Target, a methylated-DNA--[protein]-cysteine S-methyltransferase from Actinomycetota: MRVTRHAYEVDGWGVGELWIGDGRVVVAHDPPSAAASIPATAPRPETAPKGTPGAPTETLAMKSRREENGLVPELVQRLHRYFAGEPVSFADVPLDEEWGSPFRAALAGALRSVPWGQTVSYGELSARAGRQRAARAAGTFCAENRFSLFLPCHRVVSAGGIGGYGELGTEYKRRLLALEGTTL

Starting nanobody, numbered sequentially along the chain: QVQLVESGGRLVQTGGSLRLSCAASGDTSSITRSGWFRQAPGKEREFVAAIMSRSTKTYYADSVAGRFTISRDNAKNTVALQMNSLKPEDTAIYYCAAKVRLSDGGFFTYWGQGTQVTVSS

Modelled complex:
């Protein structure tokens, strides 16, 4: 699959990156973070193991081109509206999906149906996907999510609290939920 | 931490083939995505190929699609780049990269030191 990478900036959140396959499908989405982008030219002699907050590490602003399809400009505009607090939907976004089992495909479908501003538990998500008492498998599925926001794992919480959020951690998840009007 | 070591770069003729290898060590279970980038003299580092840690799918820059193949050997913690039909414009330093999840919930990209590939006319 041919892939293009598209950086975008969100004030107060950092730099996000979209990976687009064959000009028509999202392969991955890294949501805005202060430490997000792969630097184009920076060798790494002394990088601390912890993330370093600060100025954007990458200034590859999205280059709008008329000969590229309209997917990327439209998604970046929607992402900007989302981070501004608008209740936008990403349910129509084409994803480069590979689930490996009927259960994981059902988890993806159930998860895509969780609307902006709502949450479900890991147990409820697994039940909607056809398996009672499979909350741990739903948690693993969410931890492996490469389509952040488009597949809204930040809306899946534990019965006793917020739960984890894979690569970005619980504080980032809390920020996203607060942006959607949810406080846990 | 993750450490990455590239190998296999050398001089080859136009139309030749070459296999690069990237050995990963350290906390490799935290790797979410691995790939290859290259930098020619006077140019910015550009994306070449990627493989996801939890997917069988592979992704390529347009300039190398159909000529290069990325693969992963999980038993050896290695990522390889098979380069066929090499052209002089493929001349660059090739860098292995791995995106890892950090314990504080952020992420970071580790880079190898690079391996030189030279394609003669």
């Amino acid at each position: 699959m041919r892939v293009t990478r598209h950086a975008y900036e969100v004030d107060g959140w950092g730099v996000g990156e979209l990976w687009i396959g064959d000009g028509r499908v999202v392969v991955a989405h890294d949501p805005p973070s202060a430490a997000a982008s792969i630097p184009a030219t920076a060798p790494r002699p002394e990088t601390a193991p912890k993330g370093t907050p600060g100025a954007p590490t990458e200034t590859l602003a999205m280059k709008s081109r008329r000969e590229e399809n309209g997917l990327v400009p439209e998604l970046v505009q929607r992402l900007h509206r989302y981070f501004a607090g608008e209740p936008v939907s990403f349910a129509d976004v084409p994803l480069d999906e590979e689930w490996g089992s009927p259960f994981r495909a059902a988890l993806a479908g159930a998860l895509r149906s969780v609307p902006w501003g709502q949450t479900v538990s890991y147990g409820e998500l697994s039940a909607r996907a056809g398996r009672q008492r499979a909350a741990r498998a739903a948690g693993t599925f969410c931890a492996e999510n490469r389509f952040s926001l488009f597949l809204p794992c930040h809306r899946v919480v534990s019965a006793g609290g917020i739960g984890g959020y894979g690569e970005l951690g619980t504080e980032y998840k809390r920020r996203l939920l607060a942006l959607e009007g949810t406080t846990l | 931490q993750v450490q990455l070591v590239e190998s296999g770069g050398r001089l080859v003729q136009t139309g030749g083939s070459l296999r690069l290898s990237c050995a990963a060590s350290g906390d490799t279970s935290s790797i979410t995505r691995s790939g290859w980038f290259r930098q020619a003299p006077g140019k910015e580092r550009e994306f070449v190929a990627a493989i996801m840690s939890r997917s069988t799918k592979t992704y390529y820059a347009d300039s190398v699609a159909g000529r290069f193949t990325i693969s992963r050997d999980n038993a050896k913690n290695t990522v390889a780049l098979q380069m066929n039909s090499l052209k002089p414009e493929d001349t660059a330093i090739y860098y292995c990269a791995a995106k890892v999840r950090l314990s504080d919930g952020g992420f970071f990209t580790y880079w190898g030191q690079g391996t030189q590939v030279t394609v003669s006319s």

The starting nanobody covered a site of strands, loops and helices. Its CDR2 and nearby framework met target M1, V3, W19 and V27, along with the acidic D96, E98 and E144. CDR1 and CDR3 reached target D30 and the loop from G166 to L168. All structures and binding outcomes here were predicted, not measured. Each variant was built on the incumbent, the best design at that point, and compared with it. Residues belong to the binder unless assigned to the target.

The first variant, Y to W at position 59 with F to D at position 108, ranked far worse. No reliable binding mode emerged. Y59 had rested against target M1, V3 and V27 while hydrogen-bonding to target D96, whereas F108 only grazed target R44. The bulkier indole, which lacks tyrosine's hydroxyl, may have suited that niche poorly.

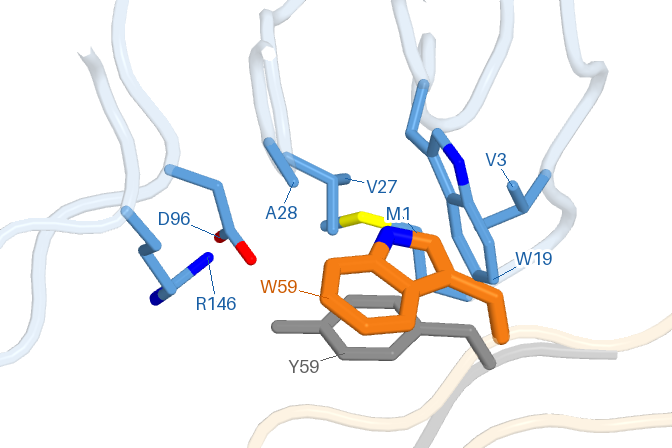
Y to W at position 59 near target M1, V3, V27 and D96, with the old side chain gray, the new one orange and target residues blue. Only one of the repeated predictions is pictured each time, with dashes for its possible hydrogen bonds; the text goes by what most predictions agree on, which may be fewer bonds.

Y to H at position 59 with R to S at position 101 came out far behind in the prediction. Its placement was again uncertain. Histidine is shorter and more polar than tyrosine, and serine probably could not reproduce the contact of R101 with target G166 and E167.

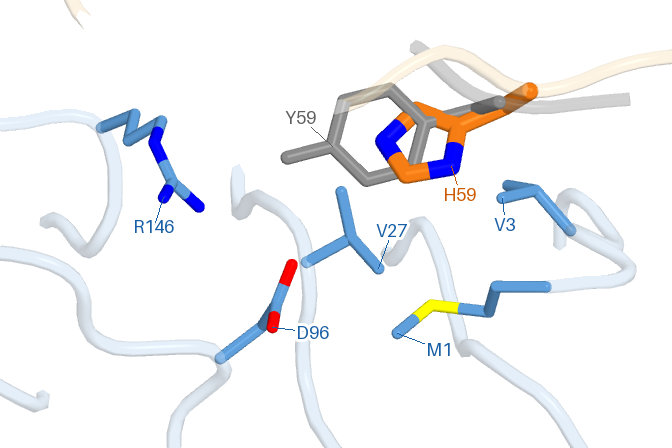
Y to H at position 59, beside target M1, V3, V27 and D96.

Pairing Y to Q at position 59 with F to N at position 108 was computed to be strongly unfavorable. The complex could not be modelled reliably. Glutamine can hydrogen-bond, but offers no ring to the nonpolar target residues around position 59.

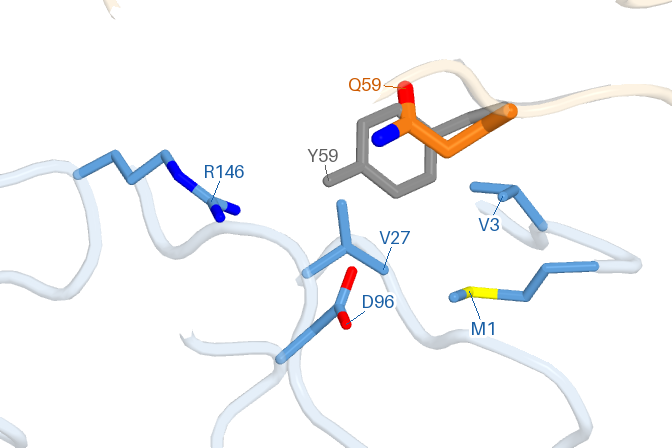
Y to Q at position 59, with target M1, V3, V27 and D96.

S to Y at position 55 and K to L at position 99 were together predicted to weaken binding greatly. No dependable arrangement was found. S55 had hydrogen-bonded to target E98 and K99 had formed a salt bridge with target D30, so either edit could have cost an acidic partner.

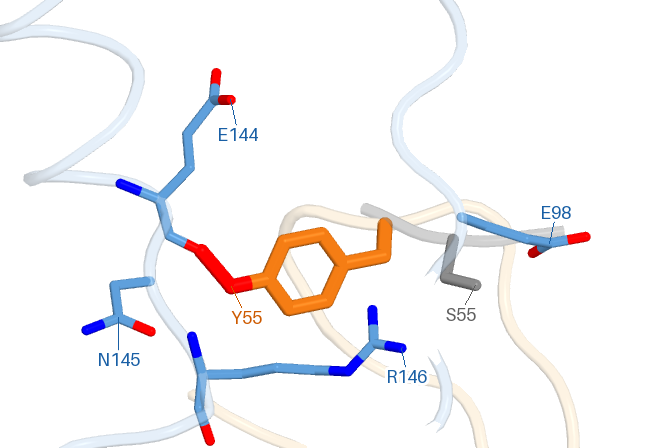
S to Y at position 55, near target E98, E144 and R146.

Y to Q at position 59, now with L to W at position 102, ranked much worse. This complex was also unresolved. L102 had made no consistent target contact, which left the loss of Y59 as the likelier cause.

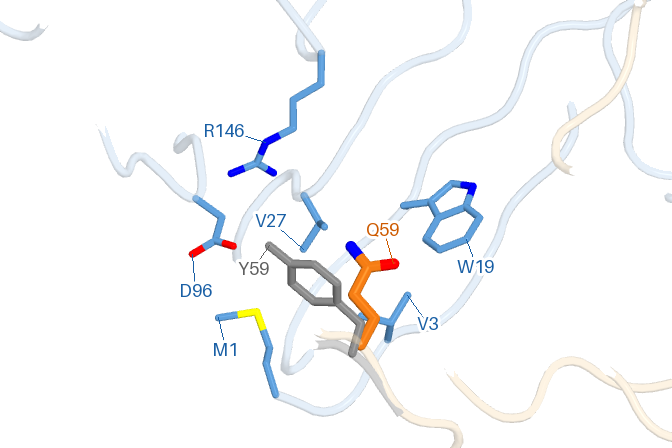
Y to Q at position 59 among target V3, W19, V27 and D96.

T to Y at position 32 with R to H at position 101 was predicted to be harmless, ranking about level with the incumbent. The nanobody repositioned. Y32 only skimmed target D30 and R146, where T32 had touched target E167. H101 traded arginine's contacts for a hydrogen bond to the backbone of target A143, perhaps an even exchange. The starting design remained the incumbent.

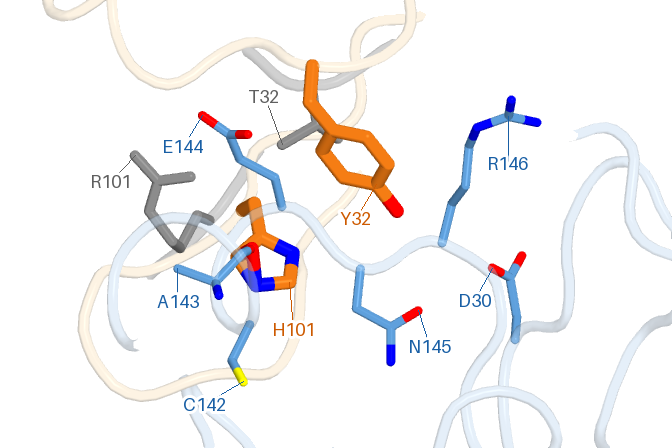
R to H at position 101 and T to Y at position 32, with target D30, A143 and R146.

D to G at position 104 with F to L at position 108 came out far ahead in the prediction and became the incumbent. The binding geometry changed, but direct contacts explained little. Position 104 went from grazing target L168 to grazing target G169, and L108 had no lasting partner. Removing a carboxylate near an acidic surface, or giving CDR3 glycine's flexibility, may have helped.

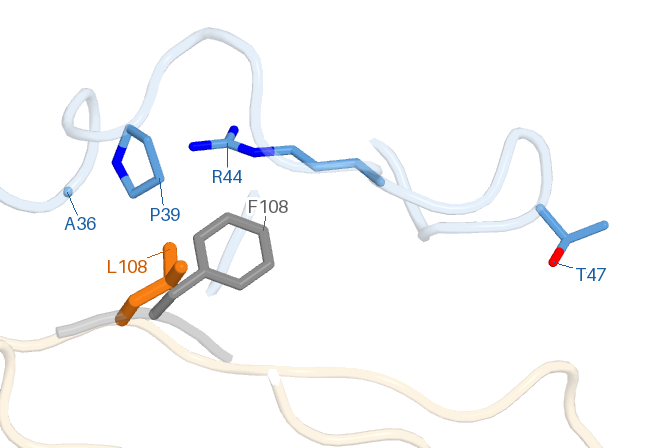
F to L at position 108, near target P39 and R44.

T to K at position 58 with F to R at position 107 was predicted to strengthen binding, and both edits were kept. Position 58 retained its backbone hydrogen bond to target M1. F107 had by then only brushed target D30, P31, A35 and A36, and R107 brushed just D30, although its positive charge plausibly suited the acidic surroundings. T56 also gained packing and a backbone hydrogen bond with target E98.

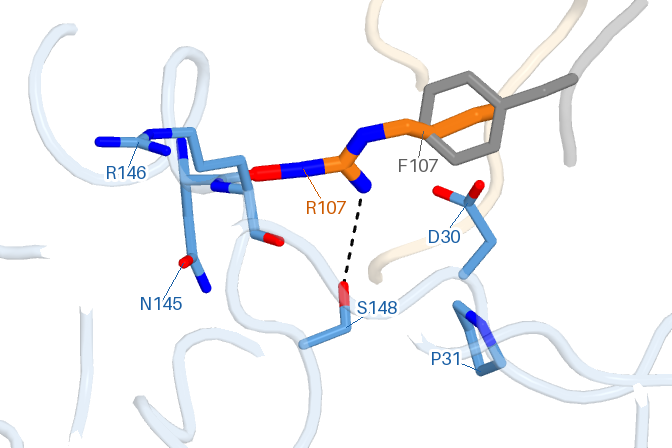
F to R at position 107, near target D30, P31 and R146.

K to L at position 58 with Y to F at position 110 ranked better and was carried forward. The nanobody moved, the backbone bond from position 58 to target M1 persisted, and F110 lost the contact that tyrosine had made with target A40. These contacts did not account for the gain.

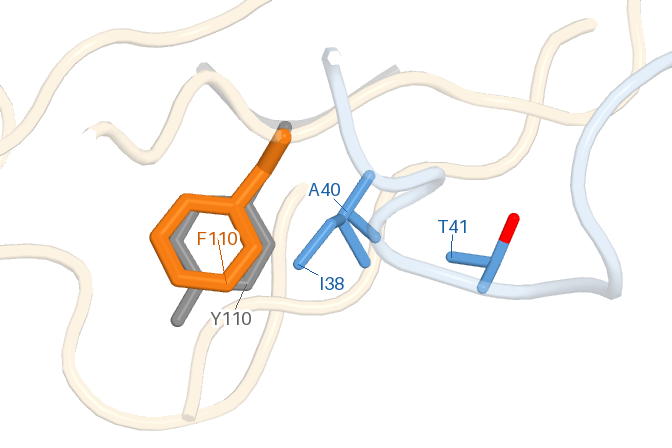
Y to F at position 110, beside target I38, A40 and T41.

L to F at position 108 and F to Y at position 110, both returns to the starting residues, were computed to be favorable and gave a new incumbent. In the adjusted complex, F108 lay against target W19, which leucine had not reached, while Y110 stayed free. K99 gained packing with target D30, V100 met target E167, and R101 formed a backbone hydrogen bond with that glutamate. The new aromatic contact may have helped seat CDR3.

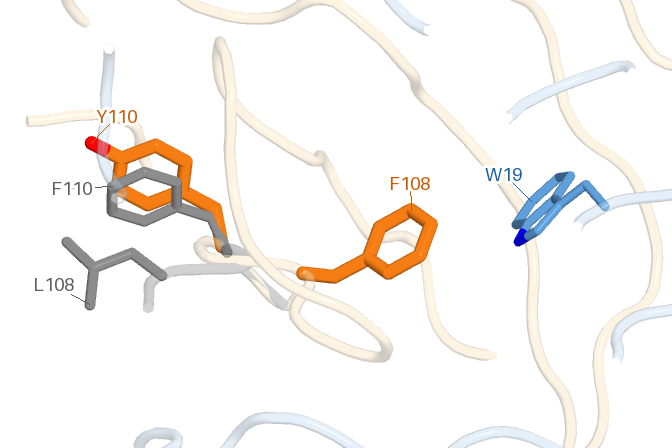
L to F at position 108 and F to Y at position 110, with target W19.

R to Y at position 54 with R to N at position 107 was predicted to be very harmful. In the incumbent, R54 formed a salt bridge with target E144, despite lying against the like-charged target R104, and R107 formed one with target E167. Y54 still touched E144 and N107 grazed target D30, but both bridges were gone. The binder shifted, and V100 and R101 also lost their hold on target E167.

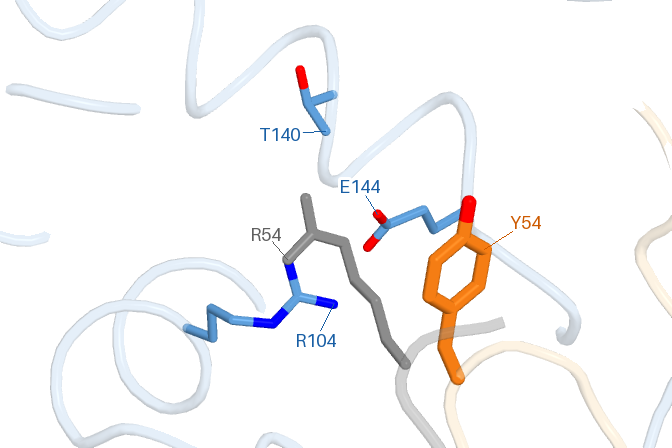
R to Y at position 54, near target R104 and E144.

R to G at position 54 with G to D at position 104 fell far behind in the prediction. G54 made only glancing contact with target E98 and R146, and D104 lost glycine's light contacts. As the binder moved, K99 gained a salt bridge with target E167, but S55 lost its bond to target E98. Both edits made the binder more negative, probably a poor match for this site.

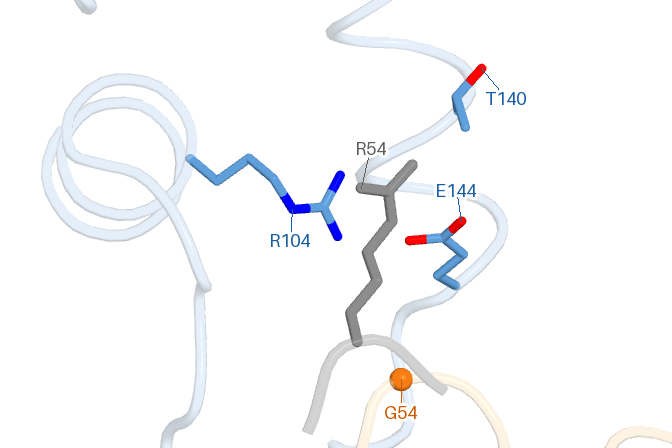
R to G at position 54, with target R104, T140 and E144.

R to N at position 33 with Y to V at position 59 ranked far worse. R33 had lain against target W19 and paired with target D30, and N33 did neither. Of tyrosine's partners, V59 kept only target V3. New CDR3 backbone bonds to target A143 and S148 in the displaced complex apparently did not compensate.

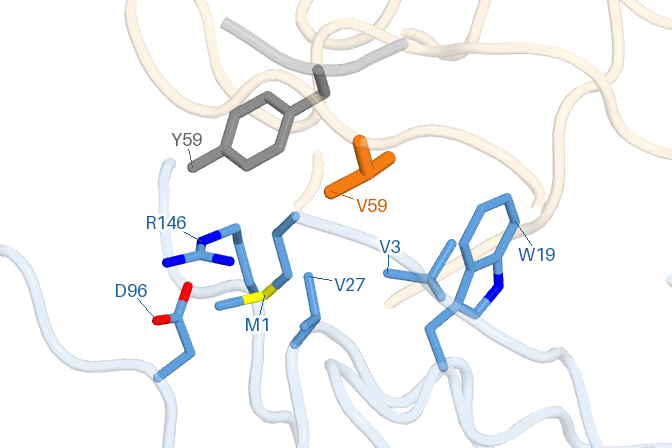
Y to V at position 59, among target M1, V3, V27 and D96.

S to Q at position 103 with G to S at position 106 was predicted to weaken binding. Where serine had touched target E167, Q103 reached target A143 and Y165 and hydrogen-bonded to target Y122 and G166. S106 lost glycine's faint contacts. The rearrangement broke the salt bridge between K99 and target D30, which may have outweighed the additions.

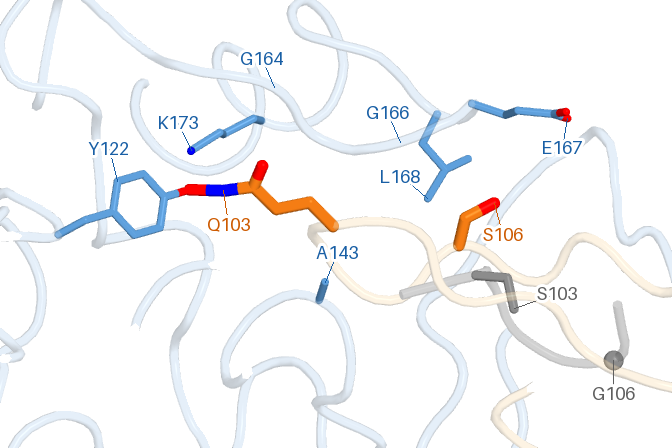
S to Q at position 103 and G to S at position 106, near target Y122, A143 and G166.

R to I at position 107 with F to Q at position 108 was computed to be unfavorable. Neither new residue engaged the target consistently, so the salt bridge to target E167 and the ring contact with target W19 were lost together. F37 met that tryptophan in the shifted complex, seemingly an inadequate substitute.

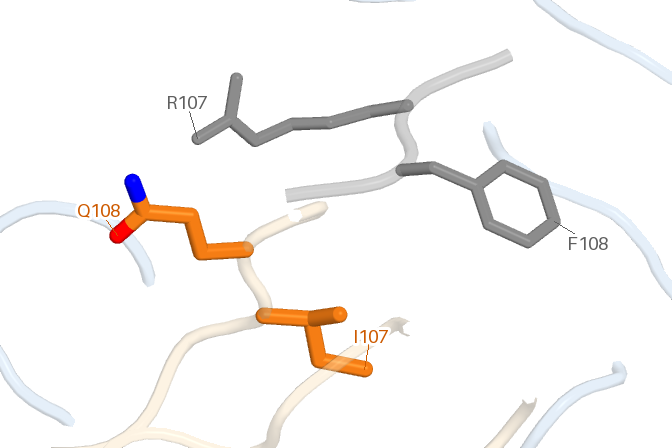
R to I at position 107 and F to Q at position 108.

S to P at position 55 with S to T at position 103 ranked much worse. P55 touched target E98 but, lacking a hydrogen-bond donor, could not bond to it as serine had. T103 left target E167 for target C142, C153 and Y165, and F47 lost target V3. As with glutamine, a larger residue at 103 accompanied repositioning, suggesting limited room there.

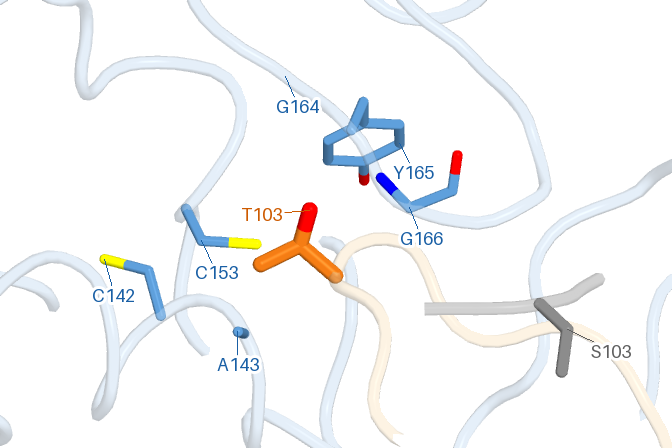
S to T at position 103, beside target C142, C153 and Y165.

R to K at position 33 with T to S at position 56, both conservative edits, was predicted to weaken binding sharply. K33 held neither target W19 nor D30, and S56 lost threonine's hydrogen bonds and packing with target E98. A50 and M52 also came away from target W19. Arginine's flat guanidinium and threonine's methyl group may each have supplied a fit that charge or a hydroxyl alone could not.

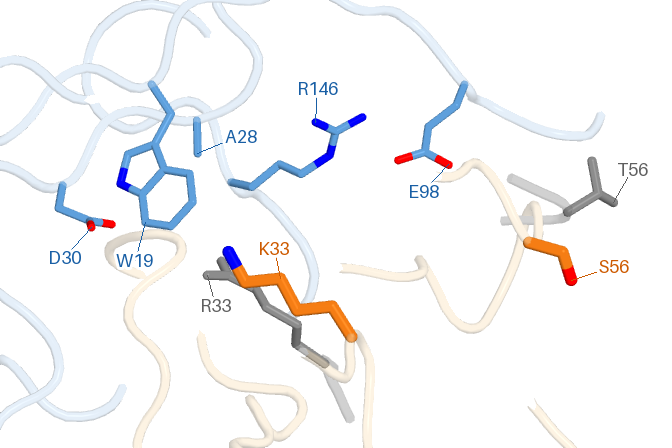
R to K at position 33 and T to S at position 56, with target W19, D30 and E98.

T to R at position 32 with R to N at position 54 came out behind in the prediction. T32 had grazed target E144, while R32 found no stable partner. N54 hydrogen-bonded to target R146 and the backbone of target E144, but could not preserve the salt bridge. The binder moved, and V100 lost target E167.

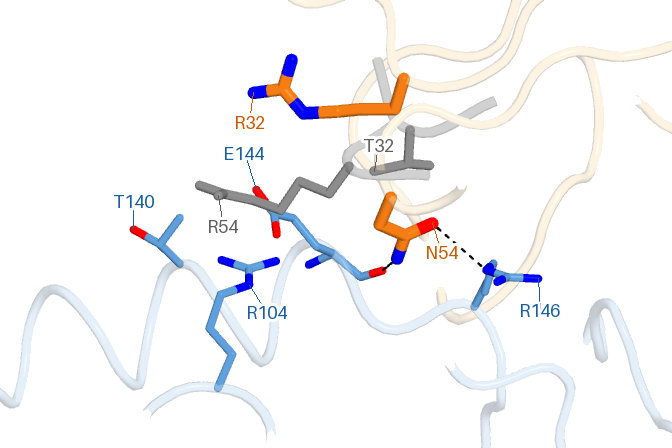
R to N at position 54 and T to R at position 32, near target R104, E144 and R146.

The best design overall was the incumbent that restored F108 and Y110. It ranked far better than the start, with a confidently predicted interface, and differed by T to L at position 58, D to G at position 104 and F to R at position 107.

Its sequence: QVQLVESGGRLVQTGGSLRLSCAASGDTSSITRSGWFRQAPGKEREFVAAIMSRSTKLYYADSVAGRFTISRDNAKNTVALQMNSLKPEDTAIYYCAAKVRLSGGGRFTYWGQGTQVTVSS

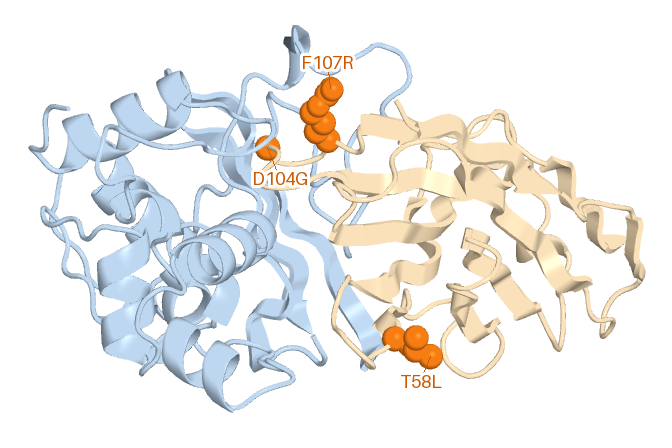
The whole final complex, with the target pale blue, the binder pale orange and side chains that differ from the start as orange spheres.

Because edits always came in pairs, individual preferences remained inferences. The predictions favored positive side chains facing the target's acids: R33 and K99 at D30, R54 at E144, K57 at D96 and R107 at E167. They favored the small hydroxyl residues S55 and T56 against target E98, and F47, A50, M52 and F108 around target W19. Tyrosine at 59 combined nonpolar packing with a hydrogen bond to target D96, and every variant replacing it ranked far worse. Beside it, L58 and Y60 bound the target's first strand through their backbones. In CDR3, the favored design placed L102 against target A143, C153 and Y165, followed by the small S103 and G104. The predictions argued against replacing Y59, removing the arginines at 33, 54 or 107, enlarging position 103, or putting an acid at 104.